# Redesigning a nanobody against a Chelativorans DUF982 protein

Target, a DUF982 domain-containing protein from Chelativorans: MKEKRWSEKVSVQGEGDIIFDIVSVRQAAEFLILHWPEAHSGSWKHVHAQTACLDVLEGKRDAEDARRAFLEAAEEAGILSS

Starting binder, a 118-residue nanobody: QVQLVESGGGLVQAGGSLRLSCVVSGSVSSLNTMGWYRQAPGKQRELVAAIIGEDNTGYVDSVKGRFTISKDNAKKTVYLQMNSLKPEDTADYFCNLKQFGITVEEVWGQGTQVTVSS

The predicted pose of the binder on its target:
């Protein structure tokens, strides 16, 4: 399965205040689907980021588009870490 | 159907080391994460360490620098190397798998007890 790495890491806070450095579309998809905070699950930005990541993994979209969508969703959910 | 089996727990003196193993049987989805949780008596189960994909690892602050999660895909095994053990690490340790097929599925092992004596 392809990694589809993007240009700069995105650091996000997960369960237990664990910081994950997300460097690929695949890692982002795993985080969005399996580790997203419940309070923000299913928002428009969350679903859009999931869709963008899946589109990249299918070869339909550029990895940087998914990175941008992931950043916006993470910012909305308050989990973005510098 | 996926099953997780933990092993490697036991009694150890403070400052000692243990390595836990979690053997995975069955088919795992390509989108998955694995982790180790622990539960001390009278407390809620808490995440200790997780691995996203092949090598993206994260740890709670209380175990950073002491515990290492790793994966051996050939053996279908996830490990937790626990060094510099402290009495507060005493707990049942559980392997966890989250995966996405049609829906999100979460699978737990039965647990392995770690007891750290002072």
């Amino acid at each position: 399965m392809k990694e589809k790495r993007w240009s700069e890491k995105v650091s996000v806070q997960g369960e237990g205040d664990i910081i994950f450095d997300i460097v690929s579309v695949r890692q982002a998809a795993e985080f969005l689907i399996l580790h997203w905070p419940e309070a923000h699950s299913g928002s428009w930005k969350h679903v859009h980021a999931q869709t963008a990541c899946l589109d990249v993994l299918e070869g339909k979209r550029d990895a940087e588009d998914a990175r941008r969508a992931f950043l916006e969703a993470a910012e909305e959910a308050g989990i973005l870490s510098s | 159907q996926v099953q997780l089996v933990e092993s490697g727990g036991g009694l150890v003196q403070a400052g000692g080391s243990l390595r836990l193993s979690c053997v995975v049987s069955g088919s795992v989805s390509s989108l998955n994460t694995m982790g180790w949780y622990r539960q001390a008596p009278g407390k809620q189960r808490e995440l200790v360490a997780a691995i996203i994909g092949e090598d993206n690892t994260g740890y709670v602050d209380s175990v950073k620098g002491r515990f290492t999660i790793s994966k051996d895909n050939a053996k279908k095994t996830v490990y937790l190397q626990m060094n510099s053990l402290k009495p507060e690490d005493t707990a049942d340790y559980f392997c966890n798998l989250k995966q996405f097929g049609i829906t999100v599925e979460e699978v737990w092992g039965q647990g392995t007890q770690v007891t750290v004596s002072s």

Numbering runs sequentially along each chain, without an antibody scheme. All structures and outcomes here were computed, with binding predicted from a model's scoring of the interface and never measured.

## The site

The starting nanobody lay across a target strand bearing Glu15, Ile18 and Phe20, and a helix running from Arg26 to Leu34. Its framework met the strand, with Tyr37 hydrogen bonded to target Glu15 and Leu47 and Val60 resting on target Ile18. CDR2 spanned strand and helix, while CDR1 and CDR3 lay along the helix.

## CDR2 between strand and helix

Round 1 changed three CDR2 residues: Asn56 to Leu, Thr57 to Met and Gly58 to Gln. Predicted affinity fell. Asn56 had hydrogen bonded to the target's Gln27 and Asp21 backbone, while the other two only grazed the strand. The variant could not be placed reliably, and no single change could be blamed.

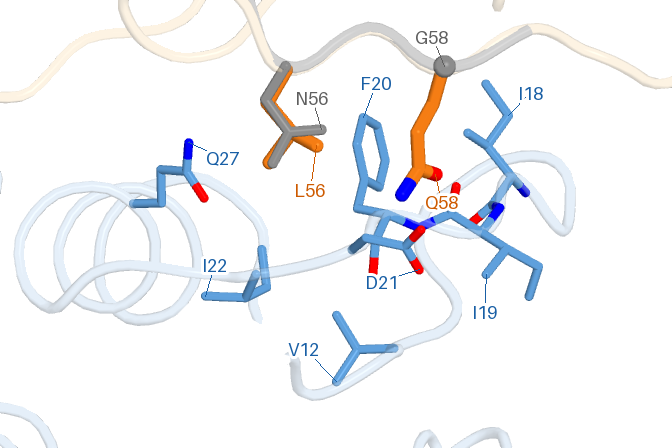
Asn56 to Leu and Gly58 to Gln, overlaid on the earlier pose near target Ile18, Phe20 and Gln27, with old side chains gray, new ones orange and target residues blue. Dashes in these pictures mark polar contacts in a single prediction; the description keeps to bonds found in a majority of the models.

Round 2 combined Thr57 to Ile with Gly58 to Tyr, giving a poorer predicted binder. Both original residues had brushed target Phe20, and Gly58 also target Ile18. No dependable pose emerged, perhaps because there was little room for added bulk beside the strand.

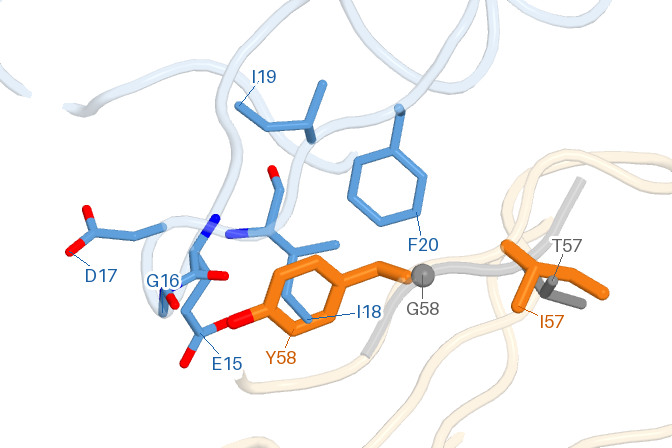
Gly58 to Tyr and Thr57 to Ile, overlaid on the earlier pose near target Ile18, Ile19 and Phe20.

In round 3, Ile52 to Thr in CDR2 was predicted to be tolerated. Isoleucine had packed against target Phe20, Glu30 and Phe31. Threonine gave up both rings but hydrogen bonded to Glu30, and binder Glu54 gained a salt bridge to target Arg26. Polar gains apparently offset the losses, and the running best kept Ile52.

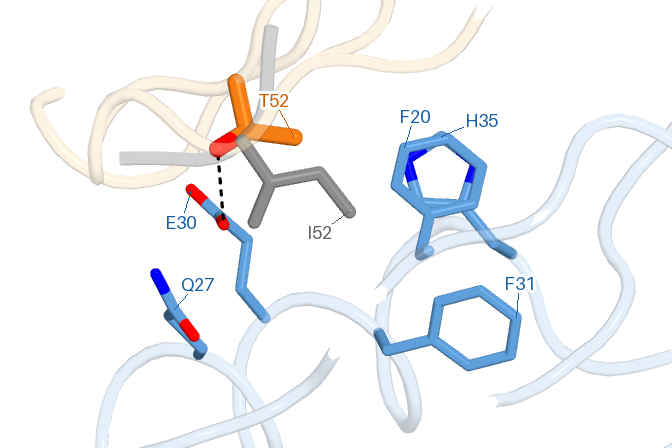
Ile52 to Thr among target Phe20, Glu30 and Phe31.

Round 4 paired Ile52 to Ala with Gly53 to Lys, and predicted affinity was lower. The binding mode became uncertain. Alanine may have left the target's two phenylalanines uncovered, or lysine may have disturbed the loop where the Gly53 backbone had bonded to target Glu30.

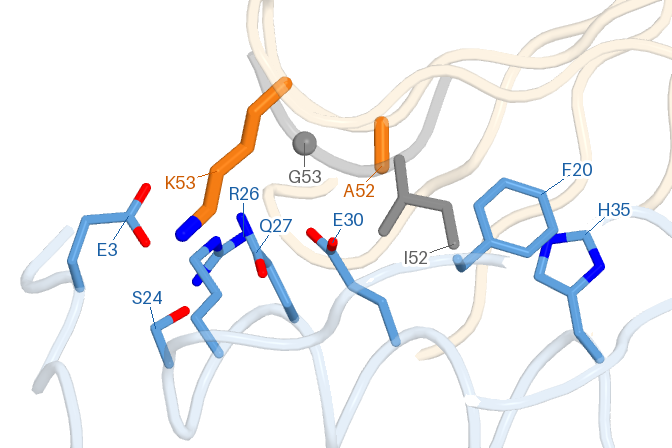
Ile52 to Ala and Gly53 to Lys, overlaid on the earlier pose near target Phe20, Arg26 and Glu30.

Round 5 tried Ile52 to Phe with Tyr59 to Val, also in CDR2. The pair was inferior by the score and yielded no trustworthy pose. A ring might have overfilled the space Ile52 occupied, although losing Tyr59, which skimmed target Ile18, could also have mattered.

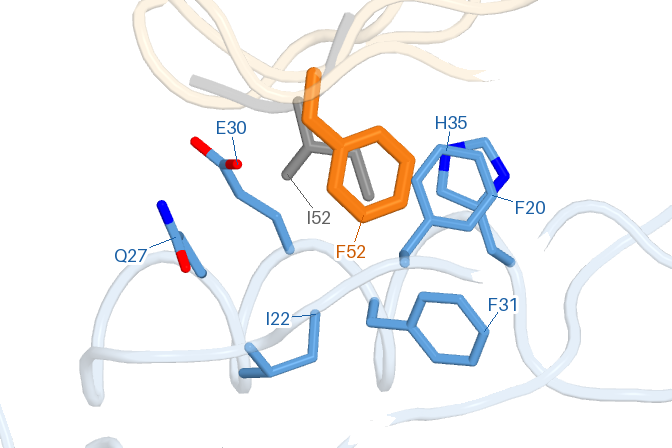
Ile52 to Phe beside target Phe20, Glu30 and Phe31.

## The loops along the helix

In round 6, Phe100 to Ile in CDR3 was predicted to be damaging. The ring had rested on target Ile33, and without it the model found no convincing placement. Since isoleucine is also hydrophobic, the ring's reach or flat shape probably mattered.

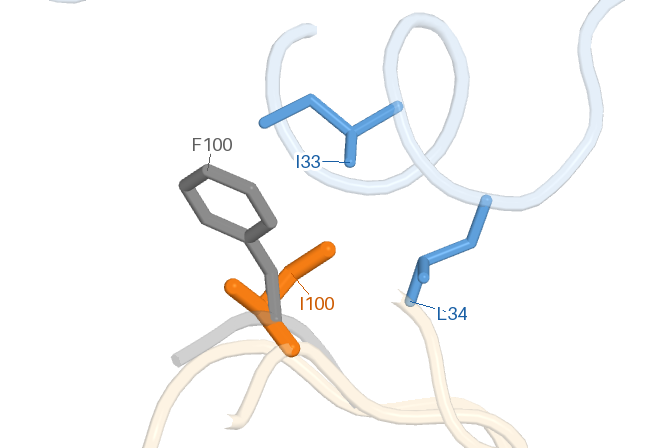
Phe100 to Ile near target Ile33 and Leu34.

Round 7 changed Glu54 to Arg in CDR2, and predicted affinity rose. Glutamate had made no stable contact, whereas arginine formed a salt bridge with target Glu3, despite approaching the positive target Arg26. The pose shifted: binder Asp55 paired with Arg26, while the backbone hydrogen bonds from binder Ser30 and Gly53 were lost. The two new charge pairs plausibly outweighed those costs, and Arg54 entered the running best.

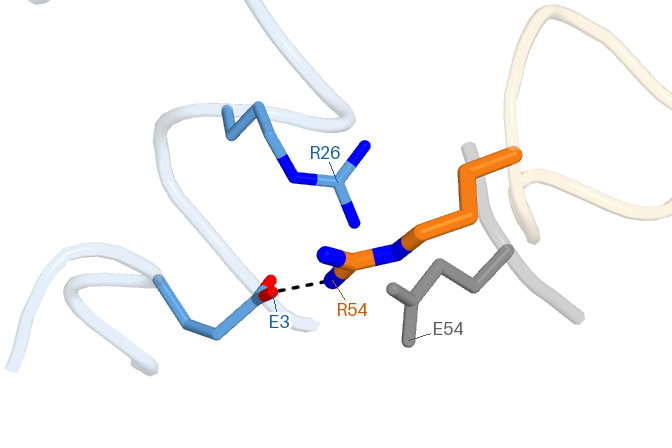
Glu54 to Arg with target Glu3 and Arg26.

Round 8 tested Thr57 to Ile alone, which lowered predicted affinity. Threonine had only skirted the target strand from Ile19 to Asp21. The variant had no reliable pose, and such faint contacts did little to explain why.

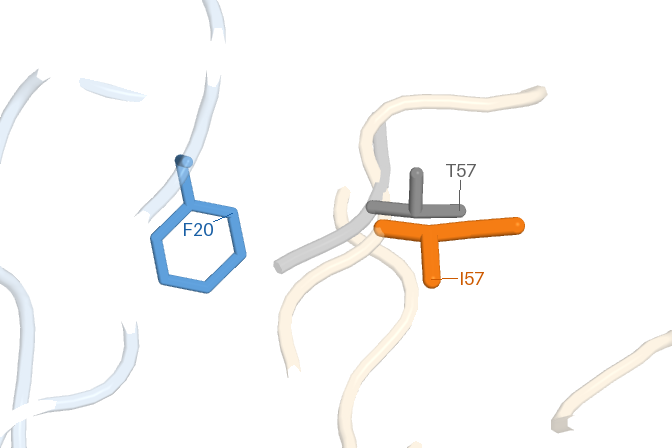
Thr57 to Ile beside target Phe20.

Round 9 joined Asn32 to Asp in CDR1 with Thr103 to Ser in CDR3, producing a better predicted binder. Neither position had held a steady contact. Asp32 now packed against target Leu34, while Ser103 made no lasting contact and binder Thr33 lost its hold on target His35. The new packing may have helped, but the changes were not tested separately. Both were carried forward.

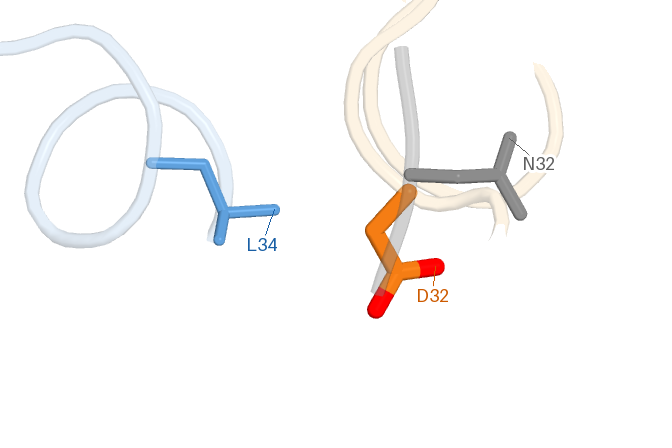
Asn32 to Asp next to target Leu34.

## CDR2 around the target's Phe20

In round 10, Asn56 to Leu was predicted to be advantageous. Asparagine had leaned on target Gln27 and hydrogen bonded to its backbone. Leucine traded that bond for packing against target Phe20, Ile22 and Phe31 while still touching Gln27, so a nonpolar side chain seemed to suit this largely hydrophobic patch. Leu56 joined the running best. Its poorer showing in round 1 may have reflected the accompanying changes or the earlier pose.

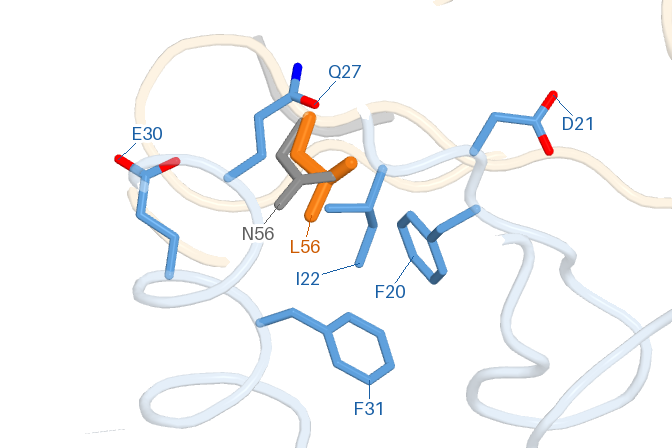
Asn56 to Leu among target Phe20, Ile22, Gln27 and Phe31.

Round 11 applied Thr57 to Ile to this new background, and predicted affinity fell. A pose was retained, but isoleucine merely grazed target Ile19 and Phe20, and binder Asp55 lost a hydrogen bond to target Gln27. The extra bulk may have unsettled the loop without adding useful packing.

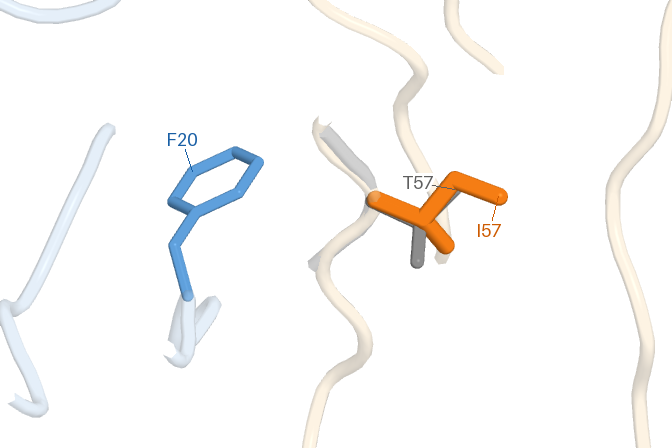
Thr57 to Ile near target Phe20.

Round 12 changed Thr57 to Tyr, which was inferior by the score. The ring brushed the same target residues as threonine, Ile19 to Asp21, and binder Tyr37 regained packing on target Glu15. These contacts did not account for the decline.

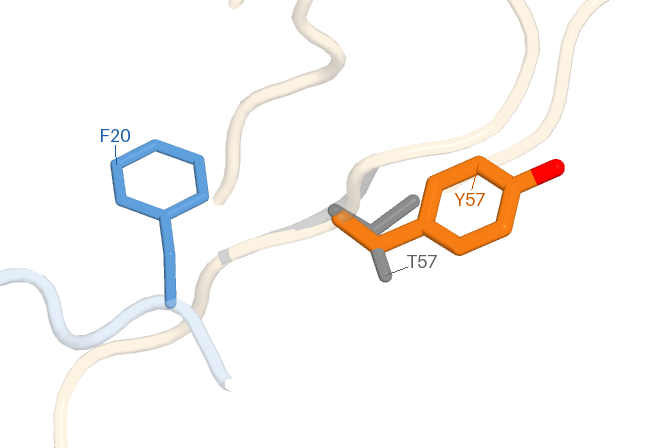
Thr57 to Tyr near target Phe20.

## The helix end and the flanks of CDR2

Round 13 returned Asp32 to Asn and added Val104 to Pro and Glu106 to Arg in CDR3. Predicted affinity was higher. Position 32 loosened its contact with target Leu34, and neither CDR3 position steadily touched the target before or after. Binder Leu31 gained packing on target Ile33 and Leu34, while binder Lys64 lost a salt bridge to target Asp21. The benefit may have been indirect, through loop shape or overall charge, and could not be assigned to one change. All three were kept.

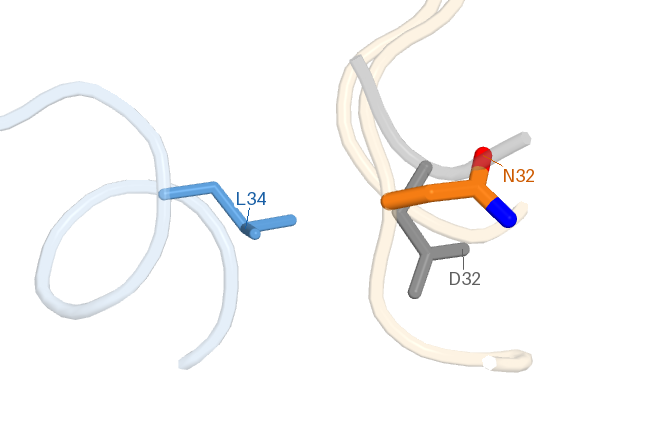
Asp32 to Asn next to target Leu34.

In round 14, Thr33 to Val in CDR1 left predicted affinity about level. Replacing the hydroxyl with a methyl turned a glancing contact with target Leu34 into packing, but brought no clear benefit. The running best retained Thr33.

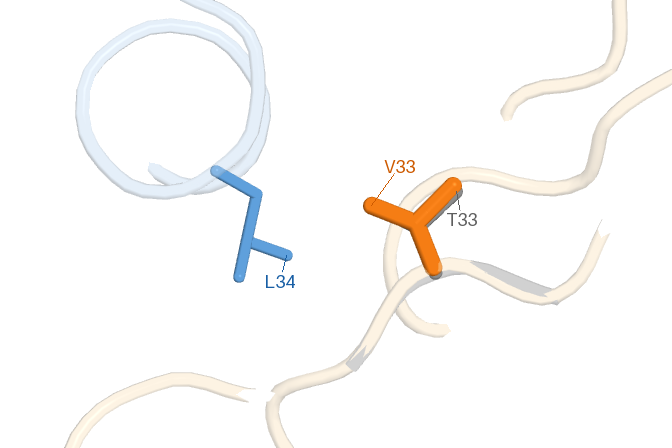
Thr33 to Val beside target Leu34.

Round 15 tried Thr57 to Val, which was predicted to be tolerated but was not adopted. Both residues just brushed target Phe20. Valine is about the size of threonine, suggesting that bulk, more than loss of the hydroxyl, had counted against isoleucine and tyrosine.

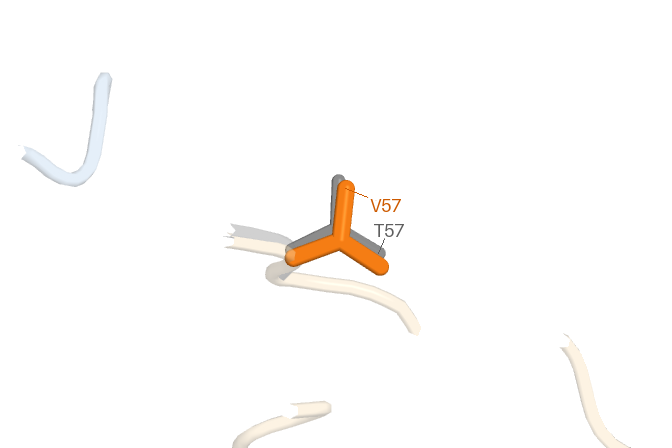
Thr57 to Val, with no target residue near enough to draw.

Round 16 reverted Arg54 to Glu and Arg106 to Glu, giving a poorer predicted binder. Arg54 had paired with target Glu3, packed on target Arg26 and made a backbone hydrogen bond to target Glu30. Glu54 kept only a faint touch on Glu30, and position 106 had no steady contact either way. Together with round 7, this pointed to position 54, although a contribution from 106 remained possible.

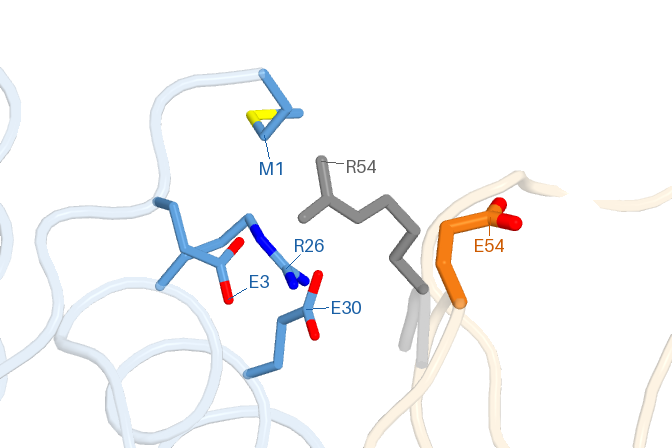
Arg54 to Glu near target Met1, Glu3, Arg26 and Glu30.

In round 17, Gly58 to Leu made predicted affinity fall sharply. Glycine had lain lightly against target Ile18, Ile19 and Phe20, and the variant had no credible pose. As rounds 1 and 2 had hinted, a large side chain here probably kept the binder from settling against the strand.

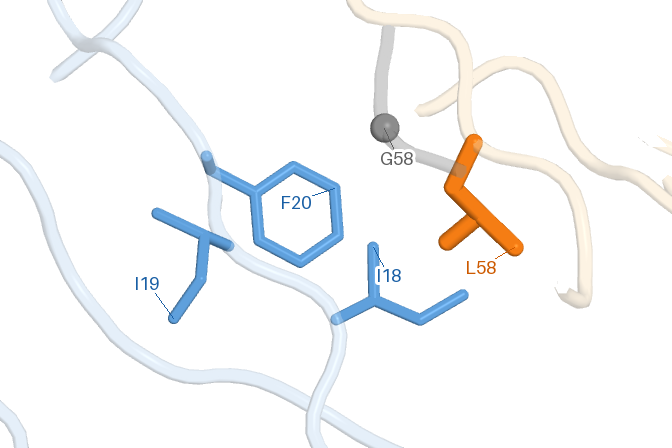
Gly58 to Leu beside target Ile18, Ile19 and Phe20.

## The resulting interface

The best design overall came from round 13: QVQLVESGGGLVQAGGSLRLSCVVSGSVSSLNTMGWYRQAPGKQRELVAAIIGRDLTGYVDSVKGRFTISKDNAKKTVYLQMNSLKPEDTADYFCNLKQFGISPERVWGQGTQVTVSS

It carried Glu54 to Arg, Asn56 to Leu, Thr103 to Ser, Val104 to Pro and Glu106 to Arg. It was a far better predicted binder than the start, with a confidently modelled interface.

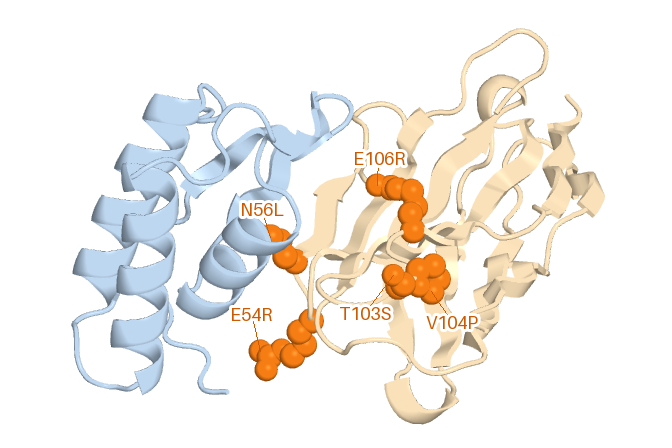
The final complex, with the target pale blue, the binder pale orange and side chains that differ from the start as orange spheres.

## What this target wants from a binder

The predictions favored a hydrophobic center over the target's Phe20, Ile22 and Phe31, covered by binder Leu56 and Ile52, though threonine was tolerated at 52 in the starting background. Beside it they favored complementary charges, with binder Arg54 reaching target Glu3 and binder Asp55 pairing with target Arg26.

At the helix end, the predictions preferred phenylalanine to isoleucine at binder position 100, against target Ile33, with binder Leu31 covering target Ile33 and Leu34. On the strand, binder Tyr37 and Leu47 met target Glu15, and Leu47 and Val60 met target Ile18, although these framework positions were never varied.

The predictions argued against glutamate at binder position 54, side chains larger than threonine or valine at 57 and, most strongly, bulk in place of Gly58. Lying close to the target did not by itself make a position a good place for a larger side chain.